Student: What surface does this minibinder cover on its target, the bacterial phosphate-specific transport system accessory protein PhoU?

The target is: MNTRTILNTKLDNIREEVFRMAALVEENLASAATALREGDPDLAGMVKVSDTLVDSLQLTIEDETAALMATQSPVARDLRELVCVFKLTGNLERAGDYAVHLARAAAKLSGDPSLRCLDRLDSMAKTGGQMIRAAMEAYRNHDAAAARRTAAMDDDIDWEHRALTEELLTLIRKHPELTKKAVRILSVSGFLERLGDHVTNICEAVIYMVESKHEELN

The starting binder is: MSDEDQRELDEAQMSLIRIILHRLRYFLRRAREAGDNSAAAVAYKARLERIIRLLEARLKRLQQ

In silico complex, binder last:
């Protein structure tokens, strides 16, 4: 087996593991959102267990990248992808952490937010999941335009977060006895906003990978 | 490849190596603190030490 075939095989394996990691994070976010709506502590517990697989994949990918960098001579385009991979996995791990935080909040909100607040949180979570999937397709296809469109979806999450913040401030003024509940809802909304930020960082890494390749070709 | 393109590639490589080294040094410290002397743990620590040495040497060459 020659040196180039070994490098390509290792790169393919890394790519597959990154896609598995992203799929798990997307699934965990969807499950966390369901746990929040239904107040299901068993489903919340399953998200936490599943996140240990996300953490394990991050470690495996980082180890394989380190070994590849130490023992192989990746060409410039492969090196840029490995930089992107490290940024992808770091941001995916953080997004997974926020999915766990969302799932844990389900137990504390049992009994729980007004129907309108649940709709906003659910909408934000769905947008976050769509962003994860779209960002990973942009990575797969080396599509900077798709990455930019995906990053722009974070504006929807940011807007929902700001809108919910104003609604909760109004709720607190009218019903101060609900302050503790309102703060918990705001915390959940903050987790979703931060998850969106991390997916935007993934998009930026993809854009850098793709557009630096174009500069080289010139 | 232009001199500017080569500098950008070297900087990207150095940045990635620094991130990797930070992570590997953390894991090696944790493995040493665990006190696990099983054959698997010894092999793991030795592998980390070897990869760290190779990456440190590459980083030093790139900084020149």
């Amino acid at each position: 087996m020659n040196t180039r075939t070994i490098l390509n095989t290792k790169l393919d394996n890394i790519r597959e593991e990154v896609f598995r990691m992203a799929a798990l994070v997307e699934e965990n976010l969807a499950s966390a959102a369901t746990a929040l709506r239904e107040g299901d502590p068993d489903l919340a517990g399953m998200v936490k267990v599943s996140d240990t697989l996300v953490d394990s994949l991050q470690l495996t990918i980082e180890d394989e990248t380190a070994a590849l960098m130490a023992t192989q001579s990746p060409v410039a385009r492969d090196l840029r992808e490995l930089v992107c991979v490290f940024k992808l996995t770091g941001n995916l791990e953080r997004a997974g952490d926020y999915a766990v935080h969302l799932a844990r909040a389900a137990a504390k909100l049992s009994g729980d937010p007004s129907l309108r607040c649940l709709d906003r949180l659910d909408s934000m979570a769905k947008t976050g999941g769509q962003m994860i999937r779209a960002a990973m397709e942009a990575y797969r296809n080396h599509d900077a335009a798709a990455a930019r469109r995906t990053a722009a979806m974070d504006d929807d999450i940011d807007w929902e977060h700001r809108a919910l913040t104003e609604e909760l401030l109004t709720l607190i003024r009218k019903h101060p006895e609900l302050t503790k509940k309102a703060v918990r809802i705001l915390s959940v909304s903050g987790f979703l906003e931060r998850l969106g930020d991390h997916v935007t960082n993934i998009c930026e890494a993809v854009i850098y990978m793709v557009e630096s390749k174009h500069e080289e070709l010139n | 490849m232009s001199d500017e393109d080569q500098r950008e590639l070297d900087e990207a490589q150095m940045s990635l190596i620094r991130i990797i080294l930070h992570r590997l040094r953390y894991f090696l410290r944790r493995a040493r603190e665990a006190g696990d002397n099983s054959a698997a743990a010894v092999a793991y620590k030795a592998r980390l030490e070897r990869i760290i040495r190779l990456l440190e040497a590459r980083l030093k060459r790139l900084q020149q």

Tutor: It covers a mostly helical surface, with a nonpolar patch around Ala66, Met69, Leu79 and Phe86 beside the acidic Glu62 and Asp63. All structures and outcomes here are computed, not measured.

Student: What does I20L do in the binder's first helix?

Tutor: It is predicted to strengthen binding. Ile20 rests against the target's Ala66 and Phe86, while Leu20 keeps Ala66, so the contacts don't explain the gain. Leucine generally suits helices better, which may contribute. This mutant becomes the current lead.

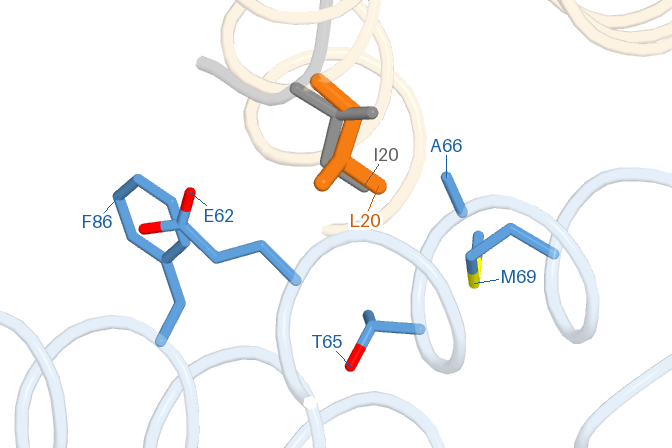
I20L is shown with the old side chain gray, the new one orange and target residues, including Ala66 and Phe86, blue. Here and below, any dashes link polar atoms that lie close in one sampled model; only those that persist from model to model count as bonds in the text.

Student: And I19M together with R47W in the second helix?

Tutor: Computed binding goes up sharply, and both substitutions carry forward. Met19 touches the target's Phe86, as isoleucine did. Trp47 lies against the target's Asp63, replacing arginine's salt bridge, and binder Tyr44 now packs and hydrogen-bonds there too. The target's Met69 gains binder Leu20 and loses Ile17. A better fit around Asp63 may help, but neither substitution is tested alone.

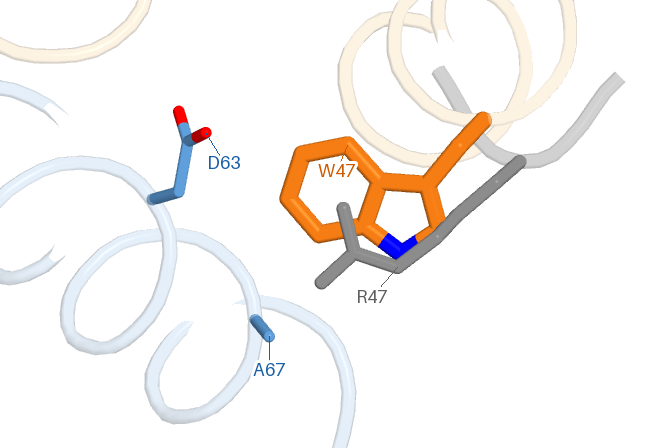
R47W appears beside the target's Asp63 and Ala67.

Student: How does D5F fare, early in the first helix?

Tutor: It is far inferior to the current lead by the score. Asp5 grazes the target's Leu217, whereas Phe5 leans on Glu216. An aromatic ring may be poorly suited to that charged neighbor.

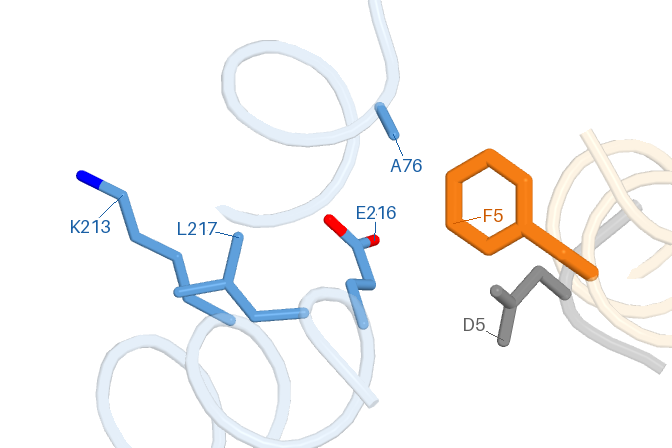
D5F is drawn with the target's Glu216 and Leu217.

Student: What about L16K, R23K and L48F?

Tutor: The predicted effect is strongly negative. In the current lead, Leu16 nestles among the target's Met69, Leu82, Val83 and Phe86, Arg23 pairs with target Glu62, and Leu48 hardly reaches the interface. The mutant cannot be placed reliably, so its contacts are unknown. Putting lysine's charge into the nonpolar patch is a plausible cause, though not isolated.

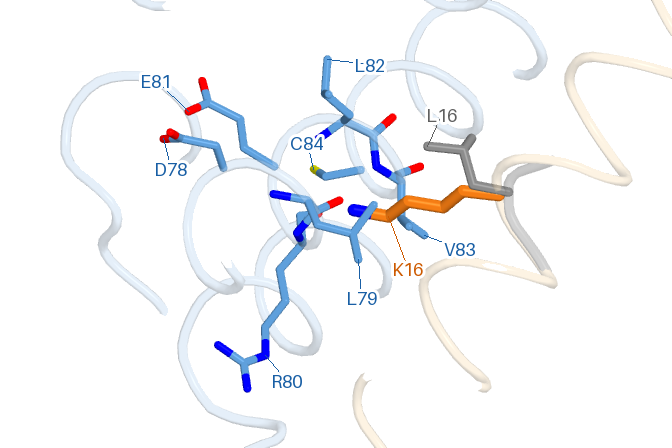
L16K is overlaid on the earlier design's pose, near the target's Leu79, Leu82 and Val83.

Student: What happens with A12M, I17V and L20Y, all in the first helix?

Tutor: Computed binding goes down steeply. Met12 extends from the target's Leu79 to Arg80 and Val83, and position 17 still only brushes Met69. Leu20 in the current lead meets the target's Thr65, Ala66, Met69 and Phe86; tyrosine trades Met69 for Glu62, and binder Leu16 loses Phe86. The larger, polar ring may disturb this packing, but the other substitutions could share the blame.

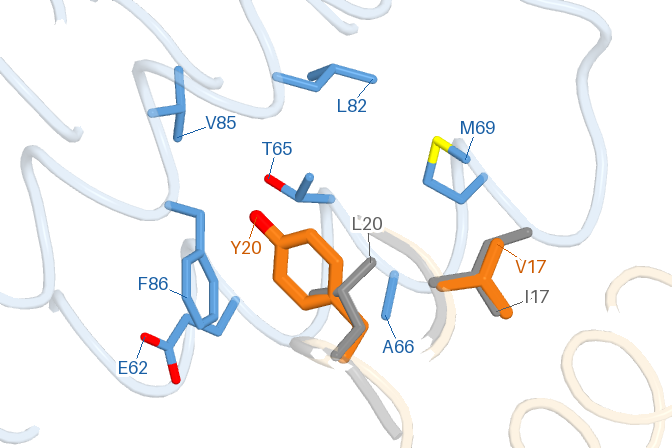
L20Y and I17V are shown with the target's Glu62, Ala66, Met69 and Phe86.

Student: And L20S with R23L?

Tutor: That pair is computed to be highly unfavorable, and no dependable binding arrangement emerges. Serine is too small and polar to reproduce Leu20's packing, and leucine cannot make Arg23's salt bridge to the target's Glu62. Either loss could matter.

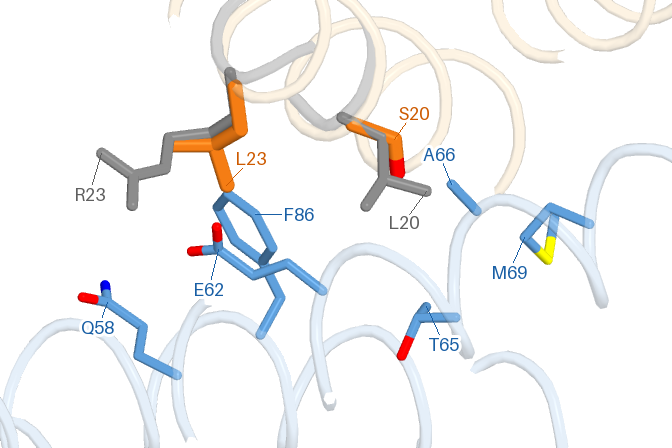
L20S and R23L are laid onto the earlier design's pose beside the target's Glu62, Ala66 and Phe86.

Student: What does R58N do, late in the second helix?

Tutor: Computed binding is essentially unchanged, and the current lead keeps arginine. Arg58 hydrogen-bonds to the target backbone at Met69 and Gln72, while asparagine does so at Met69 and Ala70. Different donors can apparently serve here.

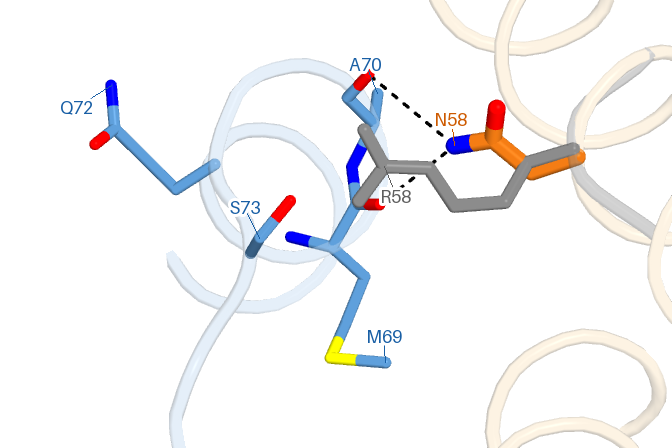
R58N appears with the target's Met69, Ala70 and Gln72.

Student: How about nearby L55F?

Tutor: It is predicted to weaken binding greatly. Both side chains touch the target's Ala66, Met69 and Ala70, but binder Ile51 loses Ala66 and Ala67, and binder Gln13 loses Leu79. Although other contacts form, the bulkier ring probably shifts how the helices sit.

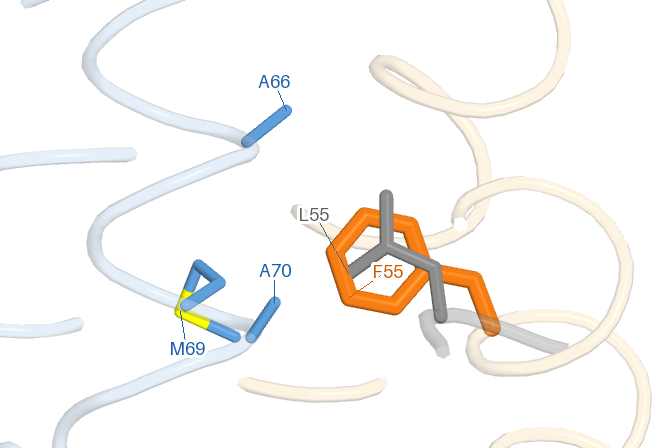
L55F is drawn against the target's Ala66, Met69 and Ala70.

Student: What comes of E8K plus Y44F?

Tutor: By the score, this mutant is far inferior. Glu8, in the first helix, only skims the target's Ser212, and lysine finds no lasting partner. Phe44 lacks tyrosine's hydroxyl, losing the hydrogen bond and most of the contact with target Asp63. That seems the likelier cause, though the charge reversal may contribute.

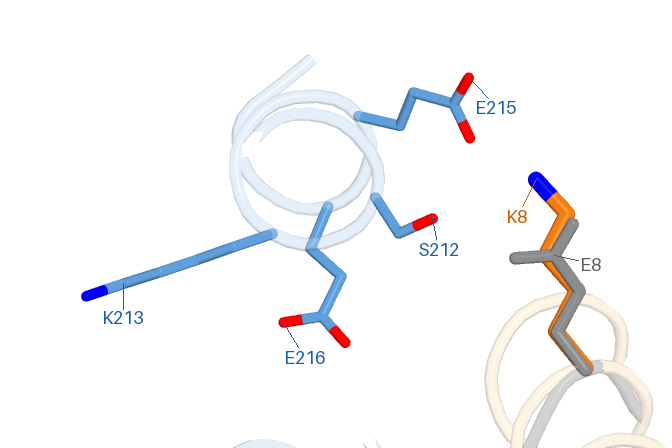
E8K is shown near the target's Ser212 and Glu215.

Student: And A12E with F27L?

Tutor: The predicted effect is negative. Position 12 leaves the target's Leu79 for a salt bridge with Arg80 and a hydrogen bond to Tyr208. Further along the first helix, Leu27 keeps phenylalanine's contact with target Leu59. Perhaps the polar bonds don't repay the cost of shedding water, or the smaller leucine covers less surface.

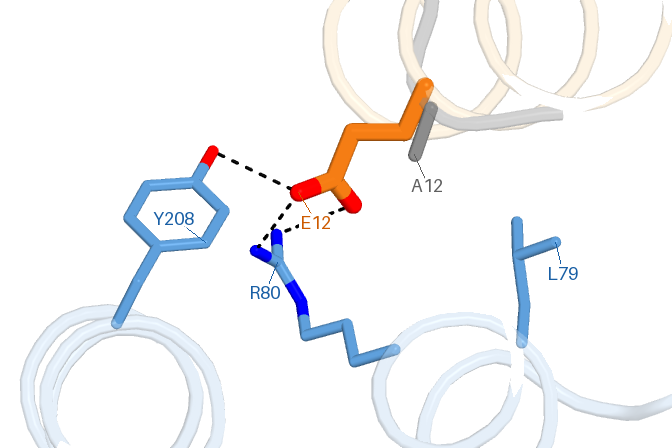
A12E appears among the target's Leu79, Arg80 and Tyr208.

Student: What about D5E, L9F and R58K?

Tutor: They are computed to be favorable, and this mutant becomes the current lead. Phe9 keeps leucine's contacts with the target's Ala76 and Leu79 and adds Val75 in a loop. Glu5 has no stable target partner, Lys58 preserves arginine's backbone hydrogen bonds, and binder Ile17 regains target Met69. Wider nonpolar coverage may explain the gain, but the credit belongs to the set.

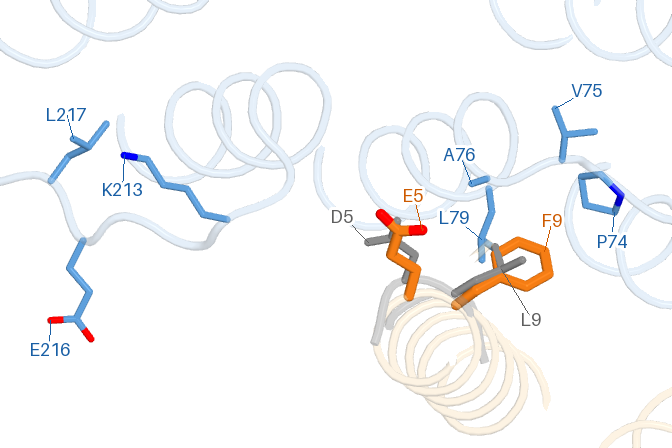
L9F and D5E are drawn with the target's Val75, Ala76, Leu79 and Leu217.

Student: How does L24F fare in the first helix?

Tutor: Computed binding goes down markedly. Leu24 sits against the target's Ala66; phenylalanine also reaches Glu62 and Asp63. Binder Tyr44 loses its hold on Asp63, and binder Ile51 loses Ala70, suggesting that the ring crowds its neighbors.

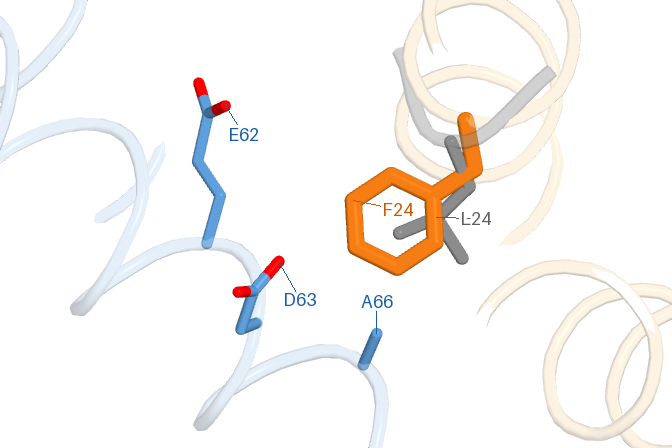
L24F is shown beside the target's Glu62, Asp63 and Ala66.

Student: And Y44K?

Tutor: The predicted effect is about neutral, so tyrosine stays. Lysine replaces the hydrogen bond and packing at the target's Asp63 with a salt bridge, while binder Leu55 loses Ala66. Alongside the mutant containing Y44F, this suggests that position 44 should offer Asp63 a polar partner.

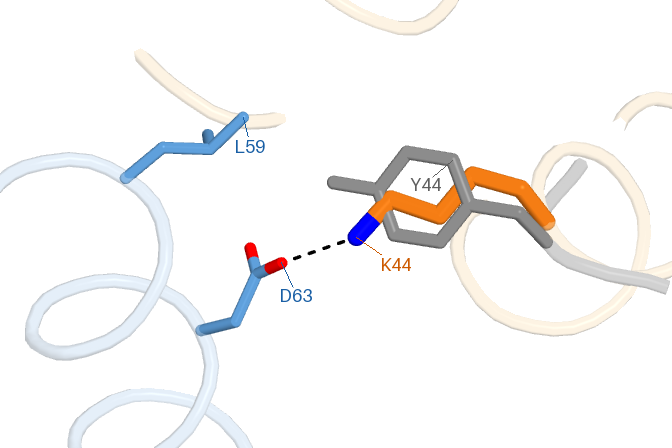
Y44K appears with the target's Leu59 and Asp63.

Student: What does R23I do alone?

Tutor: It is predicted to weaken binding severely. Arg23 lies against the target's Phe86 and forms a salt bridge with Glu62; with isoleucine, the binder's placement is uncertain. Arginine's reach and charged tip probably both matter, consistent with the lysine and leucine mutants, although those carry other substitutions.

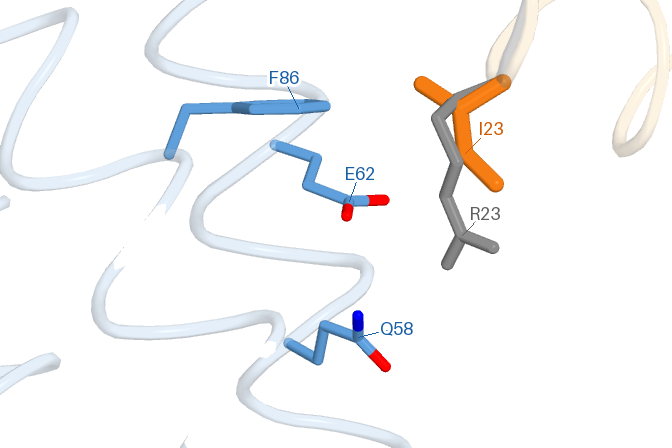
R23I is superimposed on the earlier design's pose near the target's Gln58, Glu62 and Phe86.

Student: What about I17M, M19R and K58N?

Tutor: The combination is computed to be very unfavorable, with no trustworthy pose to read contacts from. In the current lead, Ile17 touches target Met69, Met19 touches target Phe86, and Lys58 bonds to the target backbone. Since asparagine at 58 is tolerated in an earlier mutant, suspicion falls on arginine's charge beside Phe86, without clearing I17M.

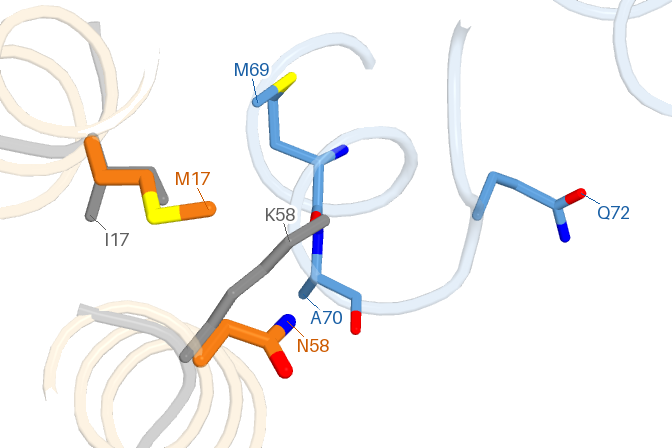
K58N and I17M are placed on the earlier design's pose with the target's Met69, Ala70 and Gln72.

Student: Which design is best overall?

Tutor: The one carrying D5E, L9F, I19M, I20L, R47W and R58K. It is far superior to the start by the score, and its interface is predicted with confidence.

Its sequence is: MSDEEQREFDEAQMSLIRMLLHRLRYFLRRAREAGDNSAAAVAYKAWLERIIRLLEAKLKRLQQ

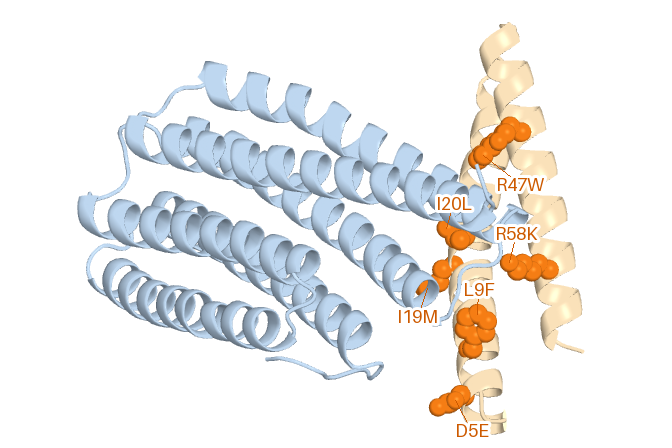
The whole final complex shows the target in pale blue, the binder in pale orange and side chains that differ from the start as orange spheres.

Student: So what does this target want from a binder?

Tutor: The predictions favor a nonpolar first-helix face, with Phe9, Leu16, Met19 and Leu20 covering the target's patch around Met69, Leu79 and Phe86. They favor aliphatic side chains at binder positions 24, 51 and 55, against the target's small Ala66. At the acidic edge, they prefer Arg23 for target Glu62, and tyrosine or lysine at 44, beside Trp47, for target Asp63. Binder position 58 accepts several hydrogen-bond donors.

They disfavor phenylalanine at 5, 24 or 55, and the loss of Arg23. Less certainly, because those substitutions come in groups, they argue against charges at 16 or 19 and polar side chains at 20.